An aspartate on an exposed strand is the most distinctive residue of this site, lying just past a short loop that follows a helix. It belongs to a heavy metal-binding protein from Actinomycetes, and the binder is a nanobody. All structures here are computed, and every effect on binding comes from calculation rather than experiment.

Target: MTHVTFSTTGFTCPSCVKKIEKTVGRLAGVDDVAVMFNANKVRVTFDETAQQADTIARTIADLGYPVTATSRPVAV

Starting nanobody, numbered sequentially along the chain: QVQLQESGGGLVQAGGSLRLSCAASGSTDGIKRTGWYRQAPGKQRELLASINSDGYAGYADSVKDRFTISRDNAKNTVYLQINSLKPEDTAVYYCNSVRAESENTRRQYWGQGTQVTVSS

Modelled complex:
């Protein structure tokens, strides 16, 4: 399992939180999604053997929230 | 501790269906995700489907049209409905749960596996 934090832009209202949680949470192998609205960050915990950080980042960006940085993976 | 008990495997003809069950017991309140994996002889174990604590389900592309994961919270049981079975689905099917022990610590629990054999 790994944590990756994505820095984003475009958080304009609290509805962004649920949209990201739902869409990223439906990706296979995702344990949990924490949207840090005020920090413009999304932390995702996932099975790195079944899911990729690049896929998650693309998913967030496709919702309208460009990903400006991706953290190093942290094993959990 | 979490204990997982799979059931529902067996021998089935091609085109048939099975419903696999994964009953969880023990300290289940911290479970973040439950998933179904399979491993055929000579192949790597692969994730088929998972369901997280918020109820969002995800599927591998290879099975998304035929497999459905669901959860019954009252019974602490996660199901995998596997339809339109093919001989290439023959494998040992494993249930896996990921429990948060803390913010930064996850622990995985595995069932013993249940054999699914699909004859032509």

At the outset, the binder's CDR1 meets target D31, CDR2 covers the helix and loop, and CDR3 reaches the N-terminus and neighbouring strands. Framework Y37 hydrogen-bonds to target D47, and framework L47 rests on target A28 and A50. All mutations are in the binder, and each variant is compared with the working design, the best so far.

## Positions 52 and 56

N52→E with Y56→F shifts predicted binding sharply for the worse, leaving no reliable pose. Y56 lies against target K22, G25 and R26, while N52 grazes D31. Losing the tyrosine hydroxyl could matter, as could placing an acid near that aspartate.

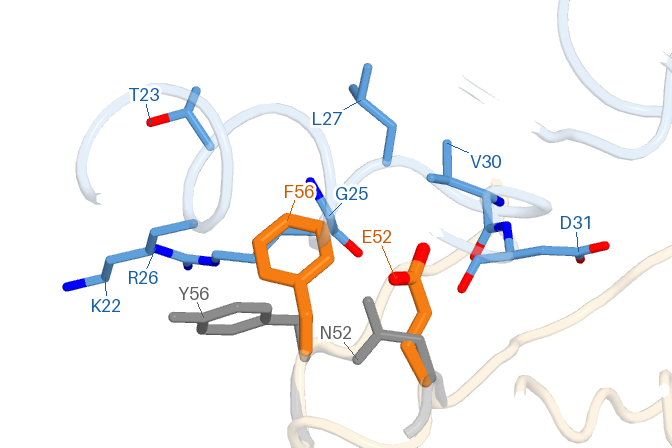
Y56→F and N52→E laid onto the earlier pose near target K22, R26 and D31, with old side chains gray, new ones orange and the target blue. Here and below, any dashes link polar atoms that lie close in one sampled model; the discussion ignores those that don't recur across predictions.

## Positions 52 and 58

What N52→S with G58→Y does to predicted binding is essentially nothing. S52 remains peripheral, and Y58 settles on target L27 and A28. Other contacts appear, but framework Y37 and L47 lose theirs, so gains and losses may cancel. The starting sequence remains the working design.

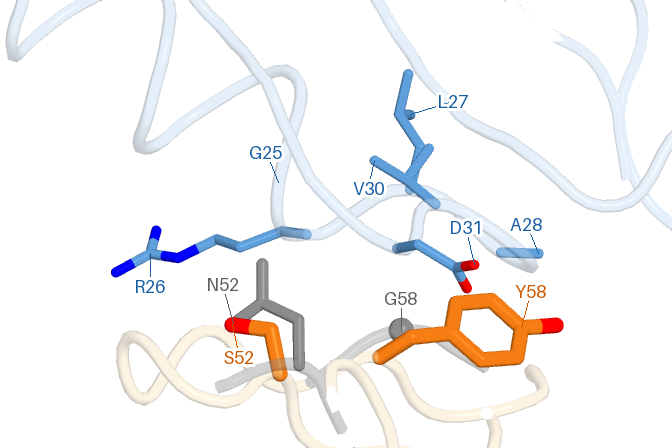
G58→Y and N52→S beside target L27, A28 and D31.

## Positions 33 and 105

Following R33→E and T105→R, predicted binding is greatly reduced, with no dependable pose. R33 forms a salt bridge with target D31, so a glutamate plausibly turns attraction into repulsion. T105 only brushes target V76, though its replacement may contribute.

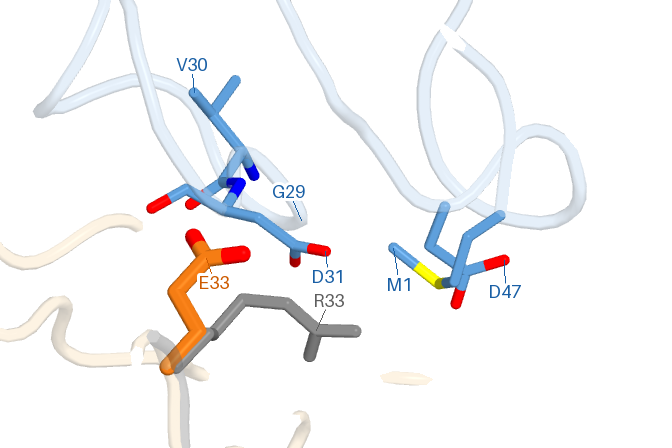
R33→E laid onto the earlier pose near target G29 and D31.

## Positions 32 and 105

With K32→N and T105→N, the modelled association improves, and this becomes the working design. The lysine hardly reaches the target, whereas N32 packs against target D31 and hydrogen-bonds to it. The salt bridge to D31 passes from binder R33 to R106. Position 105 stays marginal, so N32 seems the likelier contributor.

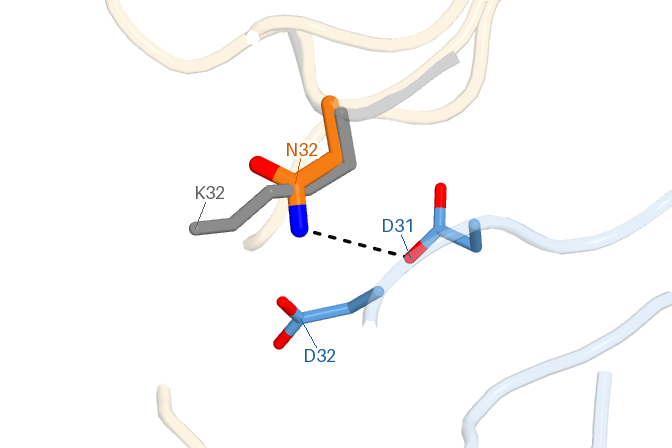
K32→N beside target D31 and D32.

## Positions 33 and 104

For this binder, R33→S with N104→Y severely hinders predicted binding, and no convincing pose emerges. The pair removes an arginine lying on target G29 and D31 and an asparagine hydrogen-bonded to target H3. Their effects cannot be separated here.

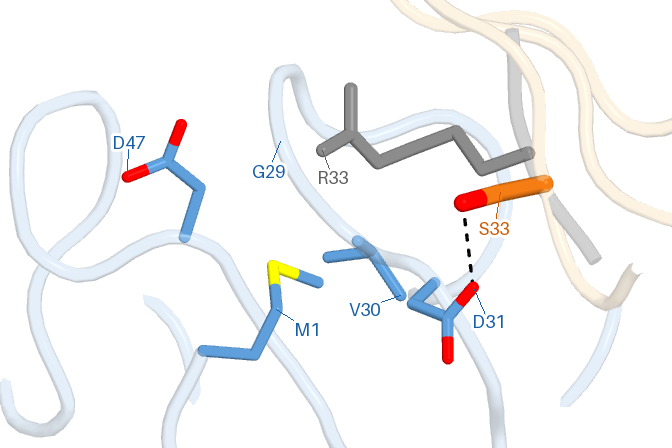
R33→S near target G29, V30 and D31.

## Positions 33, 56 and 98

With R33→K, Y56→Q and V98→W in place, the model engages the target far worse than before and finds no settled pose. Lysine keeps the charge at 33, but glutamine removes the ring from the target helix. Tryptophan may also crowd the space valine fills against target M1 and D31.

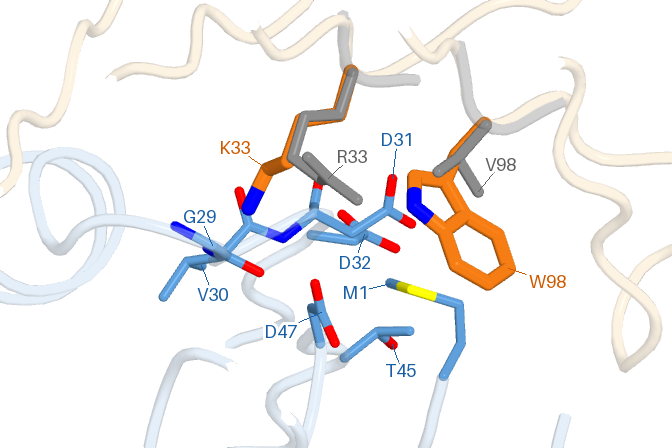
R33→K and V98→W laid onto the earlier pose near target M1 and D31.

## Positions 56 and 108

Y56→V with Q108→L moves computed binding steeply downward, without a trustworthy pose. Q108 only skims target M1, while Y56 in the working design spans target E21, K22, G25 and R26. A short, branched valine probably cannot cover that surface.

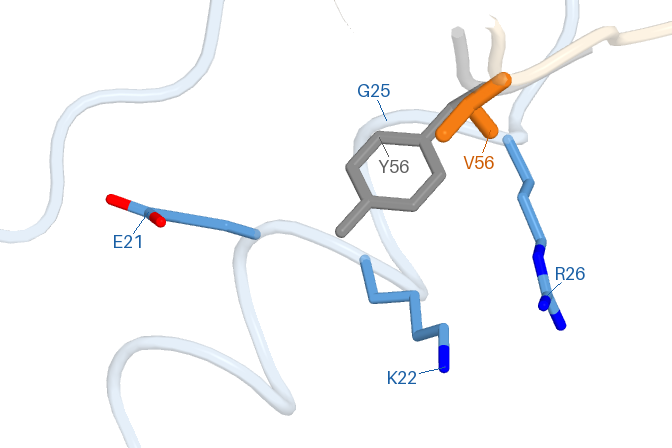
Y56→V beside target E21, K22, G25 and R26.

## Positions 33, 103 and 105

What R33→L, E103→I and N105→V do to predicted binding is improve it, and all three are carried forward. L33 keeps the packing on target G29 and D31 and adds V30. I103 gives up the salt bridge to target R43, yet still leans on it and retains the backbone hydrogen bond to target H3. V105 remains marginal.

Binder R106 also loses its bridge to target D32. Better nonpolar fit may outweigh the lost charge pairs, although no one mutation can be credited.

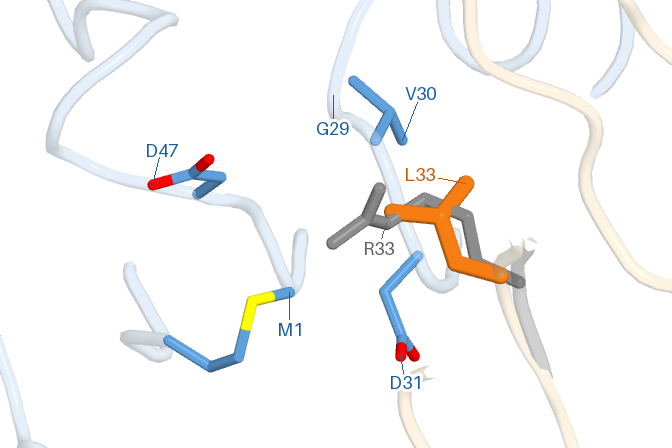
R33→L against target G29, V30 and D31.

## Positions 33, 102 and 103

After L33→S, S102→D and I103→E, computed binding falls heavily and the pose becomes uncertain. The variant removes the leucine from target G29, V30 and D31, and restores a glutamate that previously paired with target R43. S102 has no stable contact. Added negative charge may hurt, but the contacts do not identify a cause.

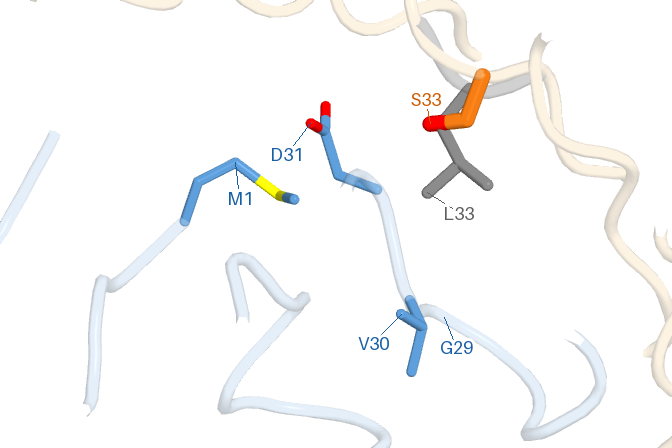
L33→S laid onto the earlier pose near target G29, V30 and D31.

## Positions 32 and 50

With N32→D and S50→R, the modelled association deteriorates badly, yielding no credible pose. Aspartate replaces a hydrogen-bond donor to target D31 with a like charge. Arginine may be too large where S50 hydrogen-bonds to the backbone of target G29.

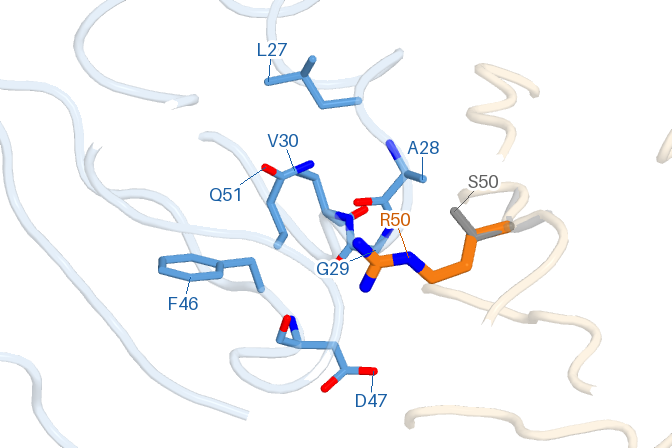
S50→R laid onto the earlier pose near target A28, G29 and D47.

## Positions 33 and 54

L33→S with D54→N helps predicted binding and gives the next working design. S33 trades the leucine's broader packing for a hydrogen bond to target D31. Binder N52 now packs on D31, and S53 hydrogen-bonds to its backbone, while N104 loses its bond to target H3.

D54 has no stable contact, and N54 only grazes target E21 and V33, but removing the charge may let CDR2 approach this acidic patch. Serine at 33 also appears in two much poorer variants, so its value seems to depend on the accompanying residues.

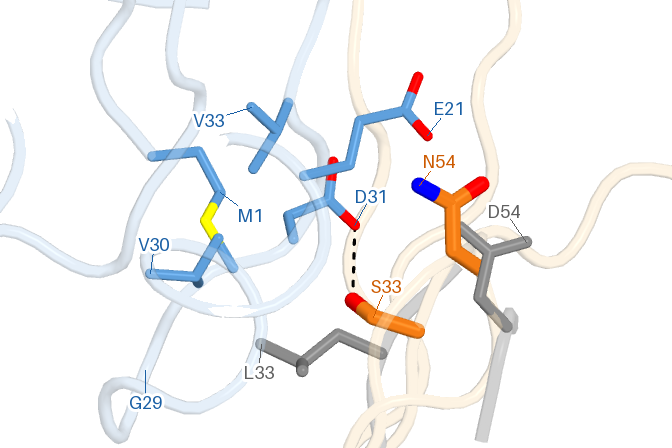
L33→S and D54→N near target E21, D31 and V33.

## Positions 56, 58 and 59

With Y56→P, G58→T and Y59→G in place, predicted engagement is far poorer, and no pose is well defined. Positions 58 and 59 only skirt the target around A28. Proline removes the ring from the target helix and, together with the new glycine, could reshape CDR2.

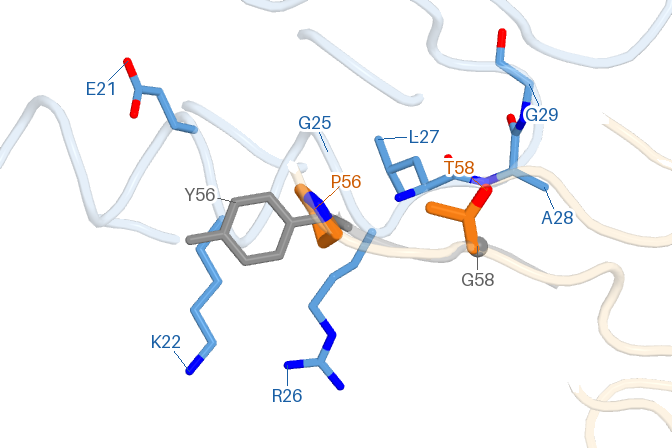
Y56→P and G58→T laid onto the earlier pose along target E21 to G29.

## Positions 56, 57 and 58

Y56→N, A57→I and G58→Y shift predicted binding strongly in the unfavorable direction, with no reliable pose. Y58 was tolerated earlier alongside S52, and A57 scarcely meets target G25 and R26. Suspicion falls mainly on losing Y56 from the helix, though the bulkier I57 could also interfere.

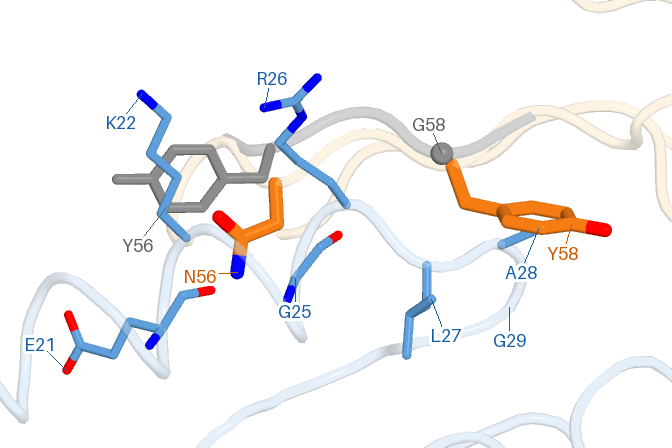
Y56→N and G58→Y laid onto the earlier pose near target K22, R26 and A28.

## Positions 28, 32 and 101

What T28→I, N32→R and E101→R do to predicted binding is reduce it. R32 forms a salt bridge with target D32 in place of the asparagine's hold on D31. Binder R106 also bridges to target D32 and Q108 packs on M1, but I103 loses its backbone bond to H3. Positions 28 and 101 make no lasting contact before or after. The new salt bridges apparently do not repay the lost hydrogen bonds.

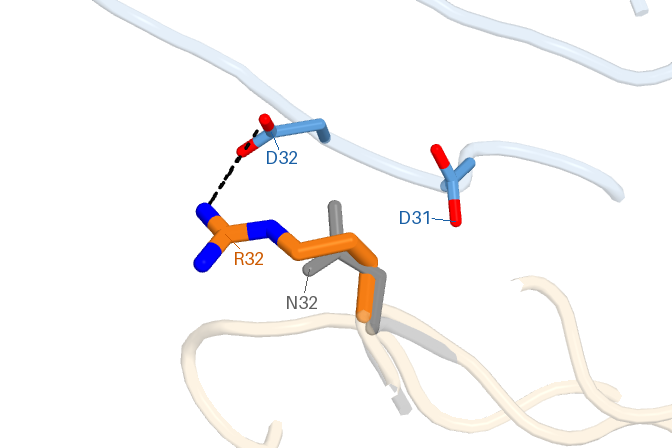
N32→R beside target D31 and D32.

## Positions 33, 53 and 54

Following S33→D, S53→G and N54→D, computed binding is drastically weakened, and the pose is unresolved. S33 and S53 both hydrogen-bond to target D31, and S53 also to D32. The variant strips away both hydroxyls and brings two carboxylates toward acidic target residues, which probably repel them.

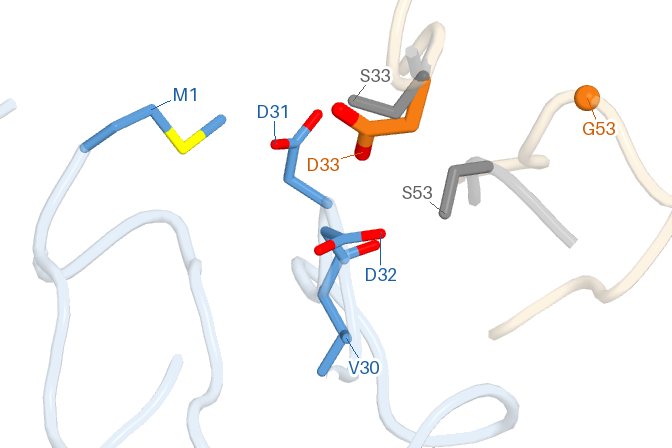
S33→D and S53→G laid onto the earlier pose near target D31 and D32.

## Positions 104 and 106

With N104→Y and R106→W, the modelled association worsens greatly, leaving no dependable pose. R106 lies across target M1, T45 and V76 and pairs with D31, a salt bridge tryptophan cannot make. N104 is now peripheral, but both variants carrying Y104 fare badly, so it may share the blame.

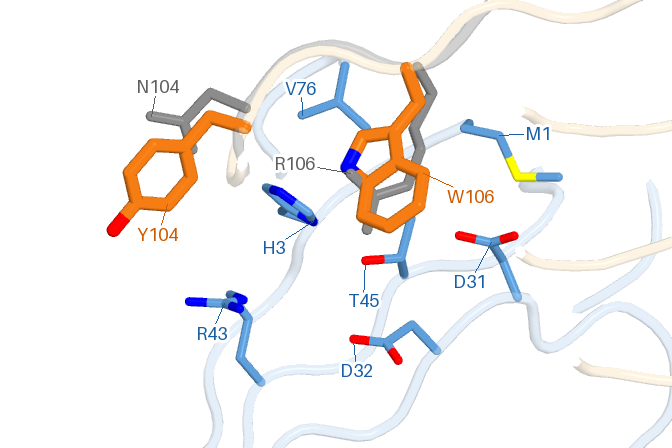
R106→W and N104→Y laid onto the earlier pose near target M1, H3, D31 and V76.

## Positions 56 and 98

Y56→K with V98→L greatly hinders predicted binding, and no convincing pose results. Lysine replaces a flat ring with a flexible positive chain near target K22 and R26. Leucine may also fit less well than valine against target M1 and D31.

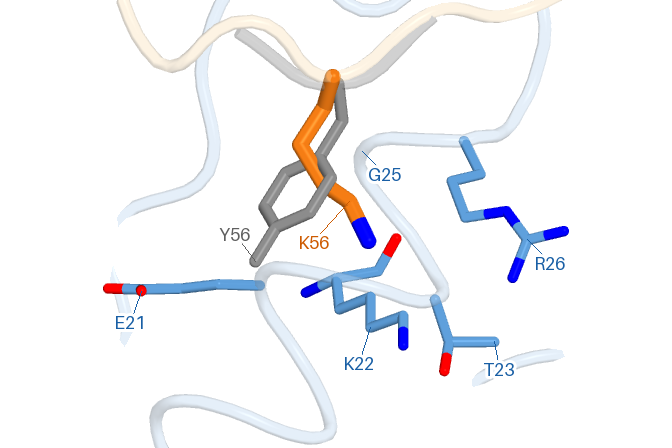
Y56→K laid onto the earlier pose near target E21, K22 and R26.

## What this target wants

The best design overall comes from the L33→S and D54→N variant: QVQLQESGGGLVQAGGSLRLSCAASGSTDGINSTGWYRQAPGKQRELLASINSNGYAGYADSVKDRFTISRDNAKNTVYLQINSLKPEDTAVYYCNSVRAESINVRRQYWGQGTQVTVSS

Relative to the start it carries K32→N, R33→S, D54→N, E103→I and T105→V. Its predicted binding is far better, and its interface is modelled with confidence.

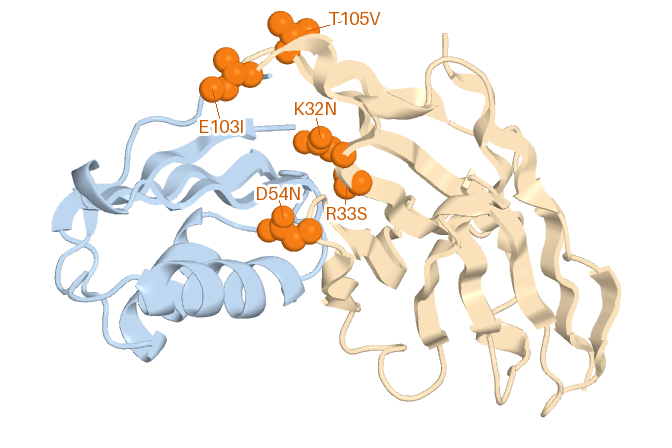
The final complex, with the target pale blue, the binder pale orange and side chains that differ from the start as orange spheres.

The predictions favor surrounding target D31 with small, neutral hydrogen-bonding residues, here binder N32, S33 and S53, while R106 supplies a positive charge and packs over target M1, T45 and V76. They favor keeping tyrosine at binder position 56 against the helix: every replacement fares much worse, although none is tested alone.

The favored design also keeps a small serine at 50 against the target loop, a compact valine at 98, and the framework contacts of Y37 and L47. At 103, the backbone bond to target H3 and packing on R43 appear sufficient without a salt bridge. The predictions argue against acidic side chains facing target D31 and D32, extra bulk at binder positions 50 and 98, and aromatic replacements at 104 and 106, with the caution that all these changes come in combinations.